Interviewer: The target is the ferric uptake regulation protein from Campylobacter: MENFERFYQHLSSFMSEFNHKNSHLKENILSILYRSQTHLSAQDIQTEFSKIHAQNISLPTIYALLNFLDECRLCNTYDDGGIKKYELNLKAHHDHLICEKCGKVVEFHDEDIEQRQELICKEKNFEAVAHTMVLYGVCADCQKTNG

The starting binder is: MSEREKQILKEIKELIKEIKKFRKRVKKGEASAKEQKEQLDLFLKLFFQLHVKAFKGGPELEKAVRELQHTYFALEKVVDAVNQ

Computed backbone of the complex, before any changes:
């Protein structure tokens, strides 16, 4: 709640510098993206918007905001079976656990792992720029079905 | 890399250091709730300002902005945790 208000306050000021004025529509779309635990298609956003606000919103309006966020690198885009999906690129850095059985994604961040990665880069005389770590396994629910 | 880009990169790295210093203070209980709110507000404002300056910059600036972004939101997570 308070984190979204801070985010929107500063994002809206940033958008105003590019002649993108604030609107209730933009704020409400951003709130849906900010609170989502998954990445969403534009249709997902439209459906959720109608559920929450009892108003219809056009896909072009949604795409205008999403395209702006993408150009500013404030969202990540994904291709899921030919459907483009979006999430805000404003979460803390996190790594992924992926279940090989069901595809469940669990996000995590561990400061000790981060520090060890930095130490390895220093020991090898690398300037650390970025990393991505994915762990593949079997989630608790899928372990139960195996037995 | 241009002198302008070098200066922007320096500013990004300095902000990353300041955010990390503040994160340590928060973890030690050395920052009031009011100071936490004020610093989160300031750091997010500065992040967006540097994001604008680094826009369409080279890959070094892009990577630095991503590190800054991650550093800020890691601080937010720490602040959320200590105020639970």
């Amino acid at each position: 709640m308070e984190n979204f208000e801070r985010f929107y306050q500063h994002l809206s000021s940033f958008m105003s510098e590019f002649n993108h004025k604030n609107s209730h529509l933009k704020e409400n779309i951003l709130s849906i993206l900010y609170r989502s635990q998954t990445h969403l298609s534009a249709q997902d956003i439209q459906t959720e918007f109608s559920k929450i606000h009892a108003q219809n919103i056009s896909l072009p309006t949604i795409y205008a905001l999403l395209n702006f966020l993408d150009e500013c690198r404030l969202c990540n885009t994904y291709d899921d079976g030919g459907i483009k999906k979006y999430e805000l690129n404003l979460k803390a850095h996190h790594d992924h656990l992926i279940c090989e059985k069901c595809g469940k994604v669990v996000e995590f961040h561990d400061e000790d792992i981060e520090q060890r990665q930095e130490l390895i880069c220093k020991e090898k005389n690398f300037e650390a720029v970025a990393h991505t770590m994915v762990l593949y396994g079997v989630c608790a629910d899928c372990q139960k079905t195996n037995g | 890399m241009s002198e302008r880009e070098k200066q922007i990169l320096k500013e990004i790295k300095e902000l990353i250091k300041e955010i990390k210093k503040f994160r340590k203070r928060v973890k030690k209980g050395e920052a009031s709730a009011k100071e936490q709110k004020e610093q989160l507000d300031l750091f997010l404002k500065l992040f967006f300002q540097l994001h604008v300056k680094a826009f369409k910059g080279g890959p070094e600036l892009e990577k630095a902005v991503r590190e800054l972004q991650h550093t800020y939101f890691a601080l937010e997570k720490v602040v959320d945790a200590v105020n639970q």

Designer: Every structure and effect here comes from computational prediction, not measurement.

Interviewer: The binder's F73 rests against target L90, K91 and A92. Does F73→D make a better or worse predicted binder?

Designer: A far worse one, with no reliable pose. Burying a charge against that largely nonpolar patch is probably costly.

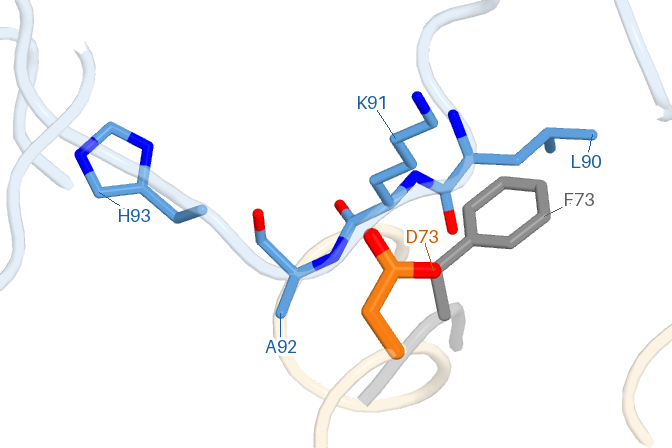
F73→D, with the old side chain gray, the new one orange, and target L90, K91, A92 and H93 blue. These views use one predicted model apiece and draw its polar contacts as dashes; the text follows the consensus of the predictions, so the two can differ.

Interviewer: Binder F55 touches target E71 and C72. Does F55→A, paired with F73→V at the L90 patch, improve predicted binding?

Designer: No, it makes it far worse. No convincing pose emerges, and this step cannot separate the two substitutions.

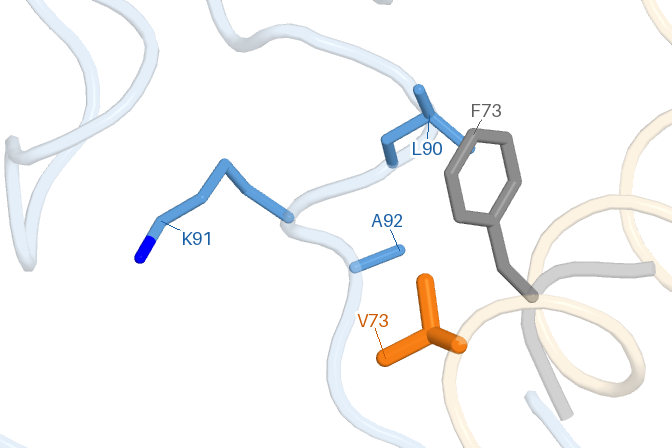
F73→V beside target L90, K91 and A92.

Interviewer: Binder V52 touches target F14, while K77 has no stable partner. Would V52→Y with K77→Q be expected to bind less well than the parent?

Designer: No, better, so this becomes the parent. Y52 spans target F14, E17 and F18, while Q77 remains unpartnered. The ring plausibly covers more nonpolar surface, though its effect isn't isolated.

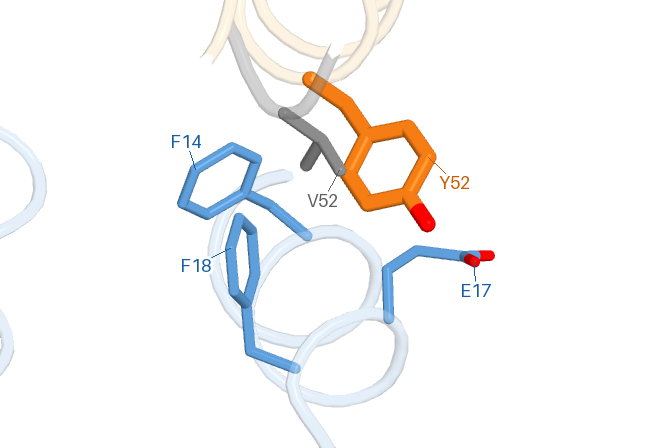
V52→Y beside target F14, E17 and F18.

Interviewer: Binder K45 lies against target H10, and F48 against F7, H10, L11 and F14. Is the prediction better or worse with K45→G and F48→L?

Designer: Far worse. G45 only grazes H10, and L48 reaches just H10 and L90. Lost aromatic packing could be responsible, as could glycine loosening the helix.

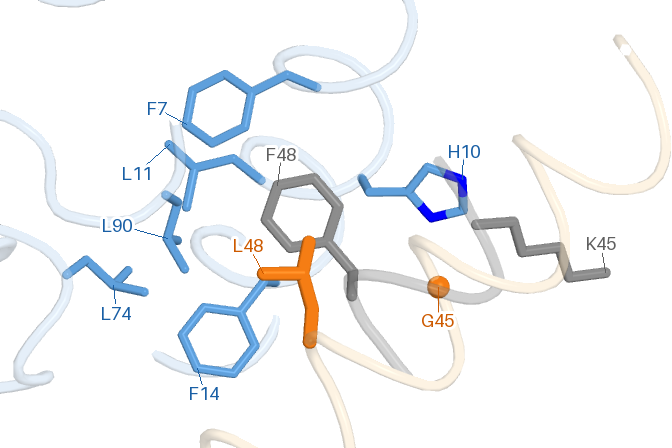
F48→L and K45→G near target F7, H10, L11, F14 and L90.

Interviewer: Binder K37 forms a salt bridge with target E2, and F55 now touches F18, E71 and C72. Do K37→N and F55→L improve modelled binding?

Designer: Yes, and both carry forward. N37 hydrogen-bonds to target R6 and the M1 backbone, while L55 keeps F18 and C72. Either the new bonds or leucine's fit could explain it.

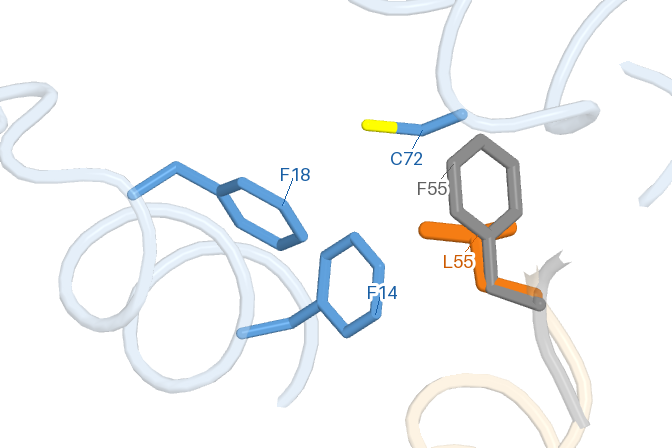
F55→L near target F14, F18 and C72, with the old binder overlaid on the new pose.

Interviewer: Binder H51 touches target F14, R73 and L74, and Q69 touches N89 and L90. They hydrogen-bond to the C72 and N89 backbones, respectively. Would H51→F with Q69→S weaken predicted binding?

Designer: No, it's about level, so the parent stays. F51 contacts F14, C72 and L74, and S69 bonds to the L90 backbone. The new interactions may offset the lost ones.

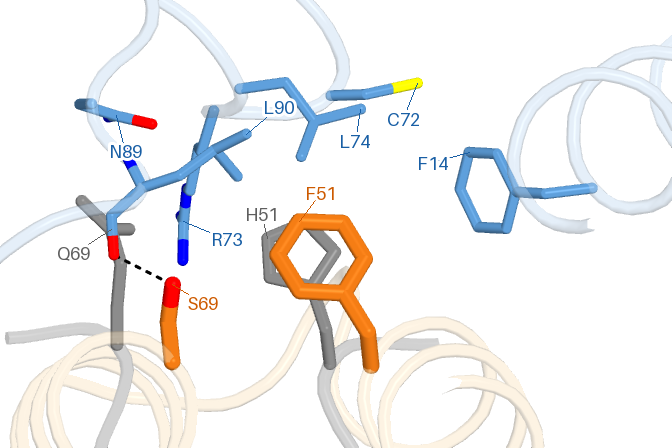
H51→F and Q69→S among target F14, C72, L74, N89 and L90.

Interviewer: Binder F48 sits among target F7, H10, L11, F14 and now L74. Does F48→M make a better or worse binder in the prediction?

Designer: A worse one. M48 keeps L11 and F14 and reaches L90, but loses the rest. A flexible chain probably fills this hydrophobic pocket less fully than a ring.

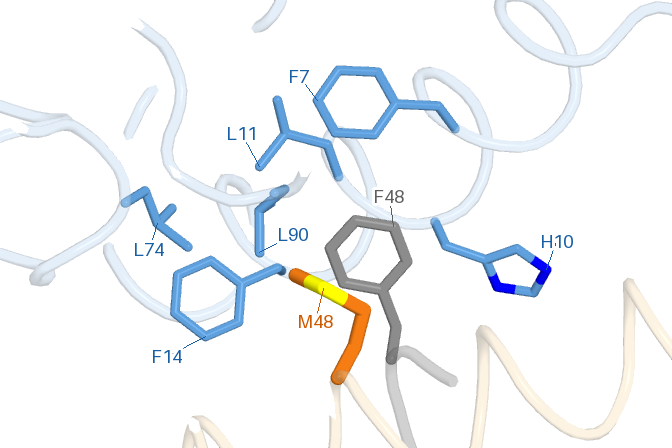
F48→M among target F7, H10, L11, F14, L74 and L90.

Interviewer: Do K45→V, next to target H10, and F73→Y, at the L90 patch, improve computed binding?

Designer: No, they make it much worse, leaving the pose uncertain. Valine suits helices poorly, and tyrosine's hydroxyl may be hard to accommodate, so either could contribute.

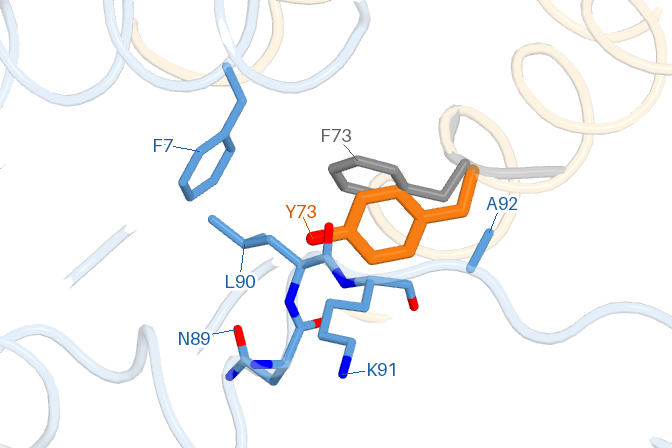
F73→Y near target F7, N89, L90, K91 and A92, with the variant overlaid on the earlier pose.

Interviewer: Binder E62 makes a salt bridge with target R73. Would E62→Y be expected to bind less well than the parent?

Designer: No, about as well, and E62 stays. Y62 lies against R73, so ring packing may compensate for the lost charge pair.

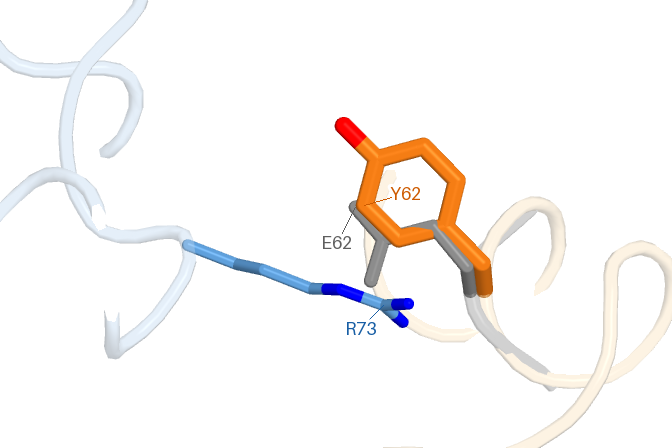
E62→Y beside target R73, with the old binder overlaid on the new pose.

Interviewer: Binder K20 has no lasting target contact. Is K20→Y predicted to be better or worse?

Designer: Neither; it's comparable and isn't kept. Y20 just brushes target E118, probably too lightly to matter.

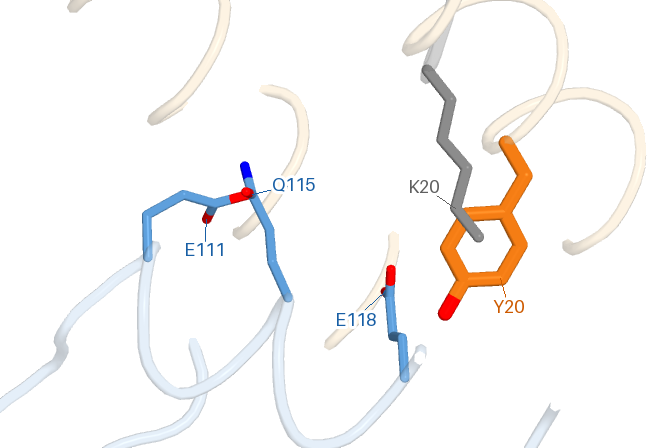
K20→Y near target E111, Q115 and E118.

Interviewer: Binder L44 rests on target R6, F7 and H10, and L55 on F18 and C72. Do L44→Q and L55→E improve predicted binding?

Designer: No, it gets far worse, and the binder shifts. Q44 still touches R6 and hydrogen-bonds to H10 and the F7 backbone, while E55 moves to target R73. Polar contacts seem a poor exchange for the leucines' packing, though neither substitution is isolated.

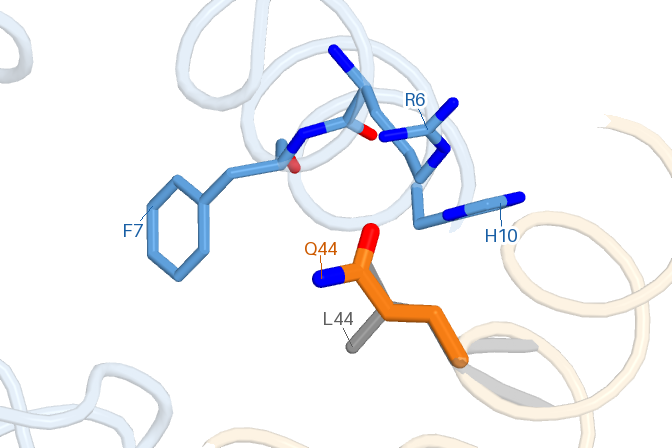
L44→Q beside target R6, F7 and H10, with the old binder overlaid on the new pose.

Interviewer: In this parent, Q77 hydrogen-bonds to target H109. Would Q77→Y bind less well in the model?

Designer: No, about as well, and Q77 remains. Y77 finds no consistent partner, suggesting that bond contributes little.

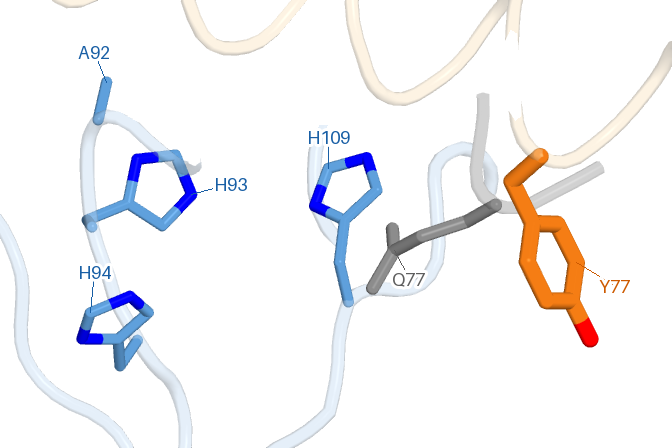
Q77→Y near target A92, H93, H94 and H109.

Interviewer: Binder F73 still touches target L90, K91 and A92. Does F73→V alone make a better or worse predicted binder?

Designer: A better one, and the new parent. V73 keeps those contacts, while binder L44 reaches L90 and Q69 gains a hydrogen bond to N89. A smaller nonpolar residue may let its neighbors settle closer. The earlier paired loss may therefore reflect F55→A or the combination, although that parent differs.

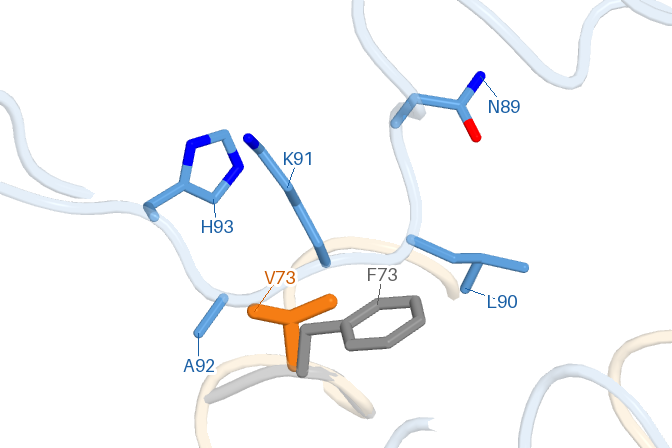
F73→V near target N89, L90, K91 and A92, with the old binder overlaid on the new pose.

Interviewer: Binder Y52 covers target F14, E17 and F18. Does Y52→K improve modelled binding?

Designer: No, it's roughly neutral, so Y52 stays. K52 touches the same residues and adds a salt bridge to E17. Reach may matter more here than aromaticity.

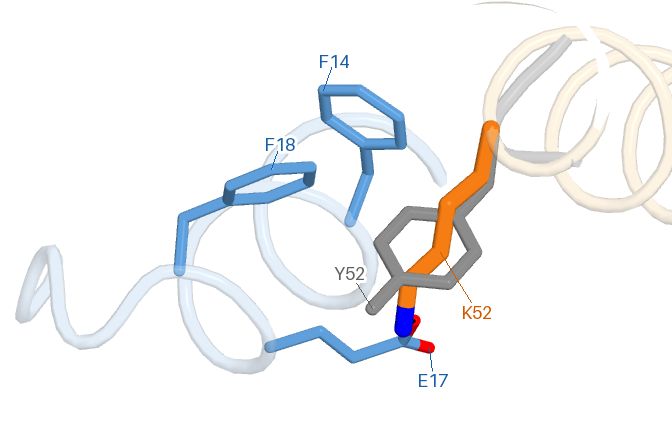
Y52→K beside target F14, E17 and F18, with the old binder overlaid on the new pose.

Interviewer: Would Y52→K at that patch, together with K45→S, where the lysine touches target H10, weaken predicted binding?

Designer: No, it holds about level, and neither is kept. K52 again pairs with E17, while S45 hardly reaches H10. K45's packing looks dispensable, though gains elsewhere, including a salt bridge from binder K20 to target E118, may compensate.

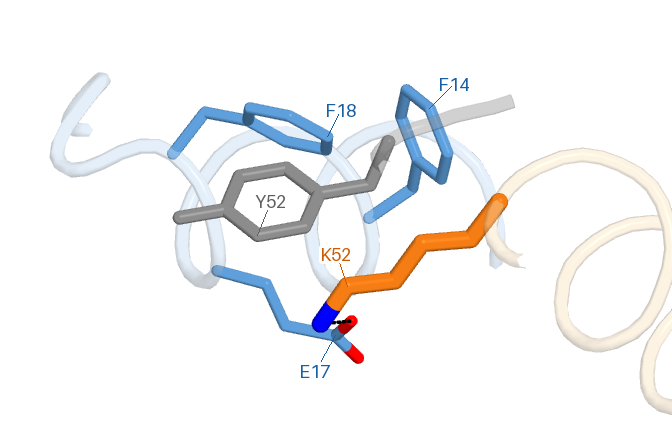
Y52→K beside target F14, E17 and F18.

Interviewer: Binder R23 lacks a stable partner in this parent. Is the prediction for R23→K better or worse?

Designer: Neither, so the parent stands. K23 forms a salt bridge with target E111, and binder Q77 bonds to H109. These contacts don't explain the lack of gain.

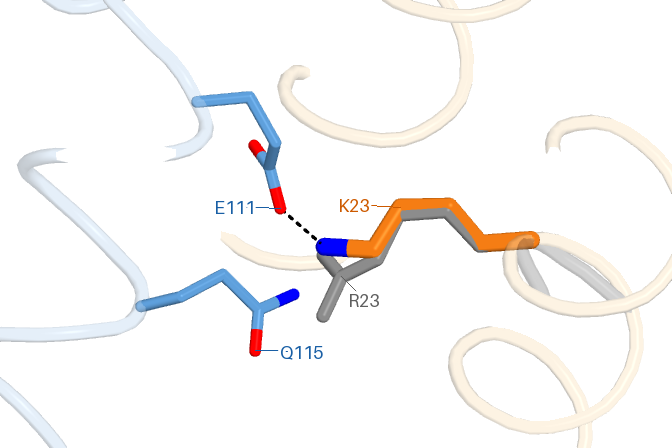
R23→K near target E111 and Q115, with the old binder overlaid on the new pose.

Interviewer: Which design ranks best overall?

Designer: The one carrying K37→N, V52→Y, F55→L, F73→V and K77→Q, predicted to bind far better than the start: MSEREKQILKEIKELIKEIKKFRKRVKKGEASAKEQNEQLDLFLKLFFQLHYKALKGGPELEKAVRELQHTYVALEQVVDAVNQ

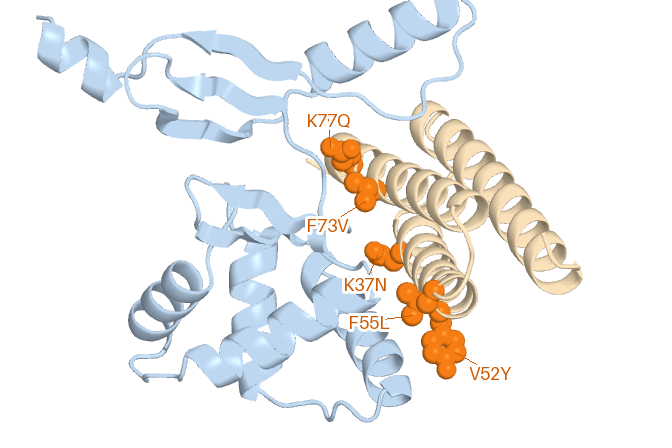
The final complex, with the target pale blue, the binder pale orange, and side chains differing from the start as orange spheres.

Interviewer: What does this target want from a binder?

Designer: The predictions favor a hydrophobic center on the binder's second and third helices. That means phenylalanine at 48 against target L11, F14 and L74, and a compact nonpolar residue at 73 against L90, K91 and A92. Paired substitutions also suggest leucines at 44 and 55, and a long side chain at 52, tyrosine or lysine, spanning target F14, E17 and F18.

Around that center, the favored design uses polar groups: binder N37 and E76 meet target R6, D41 meets H10, and Q69 meets N89. The single substitutions at binder positions 20, 23, 62 and 77 make little difference.

The predictions disfavor aspartate at 73, losing the ring at 48, and making 44 and 55 polar together. They give little reward for extra salt bridges at the rim.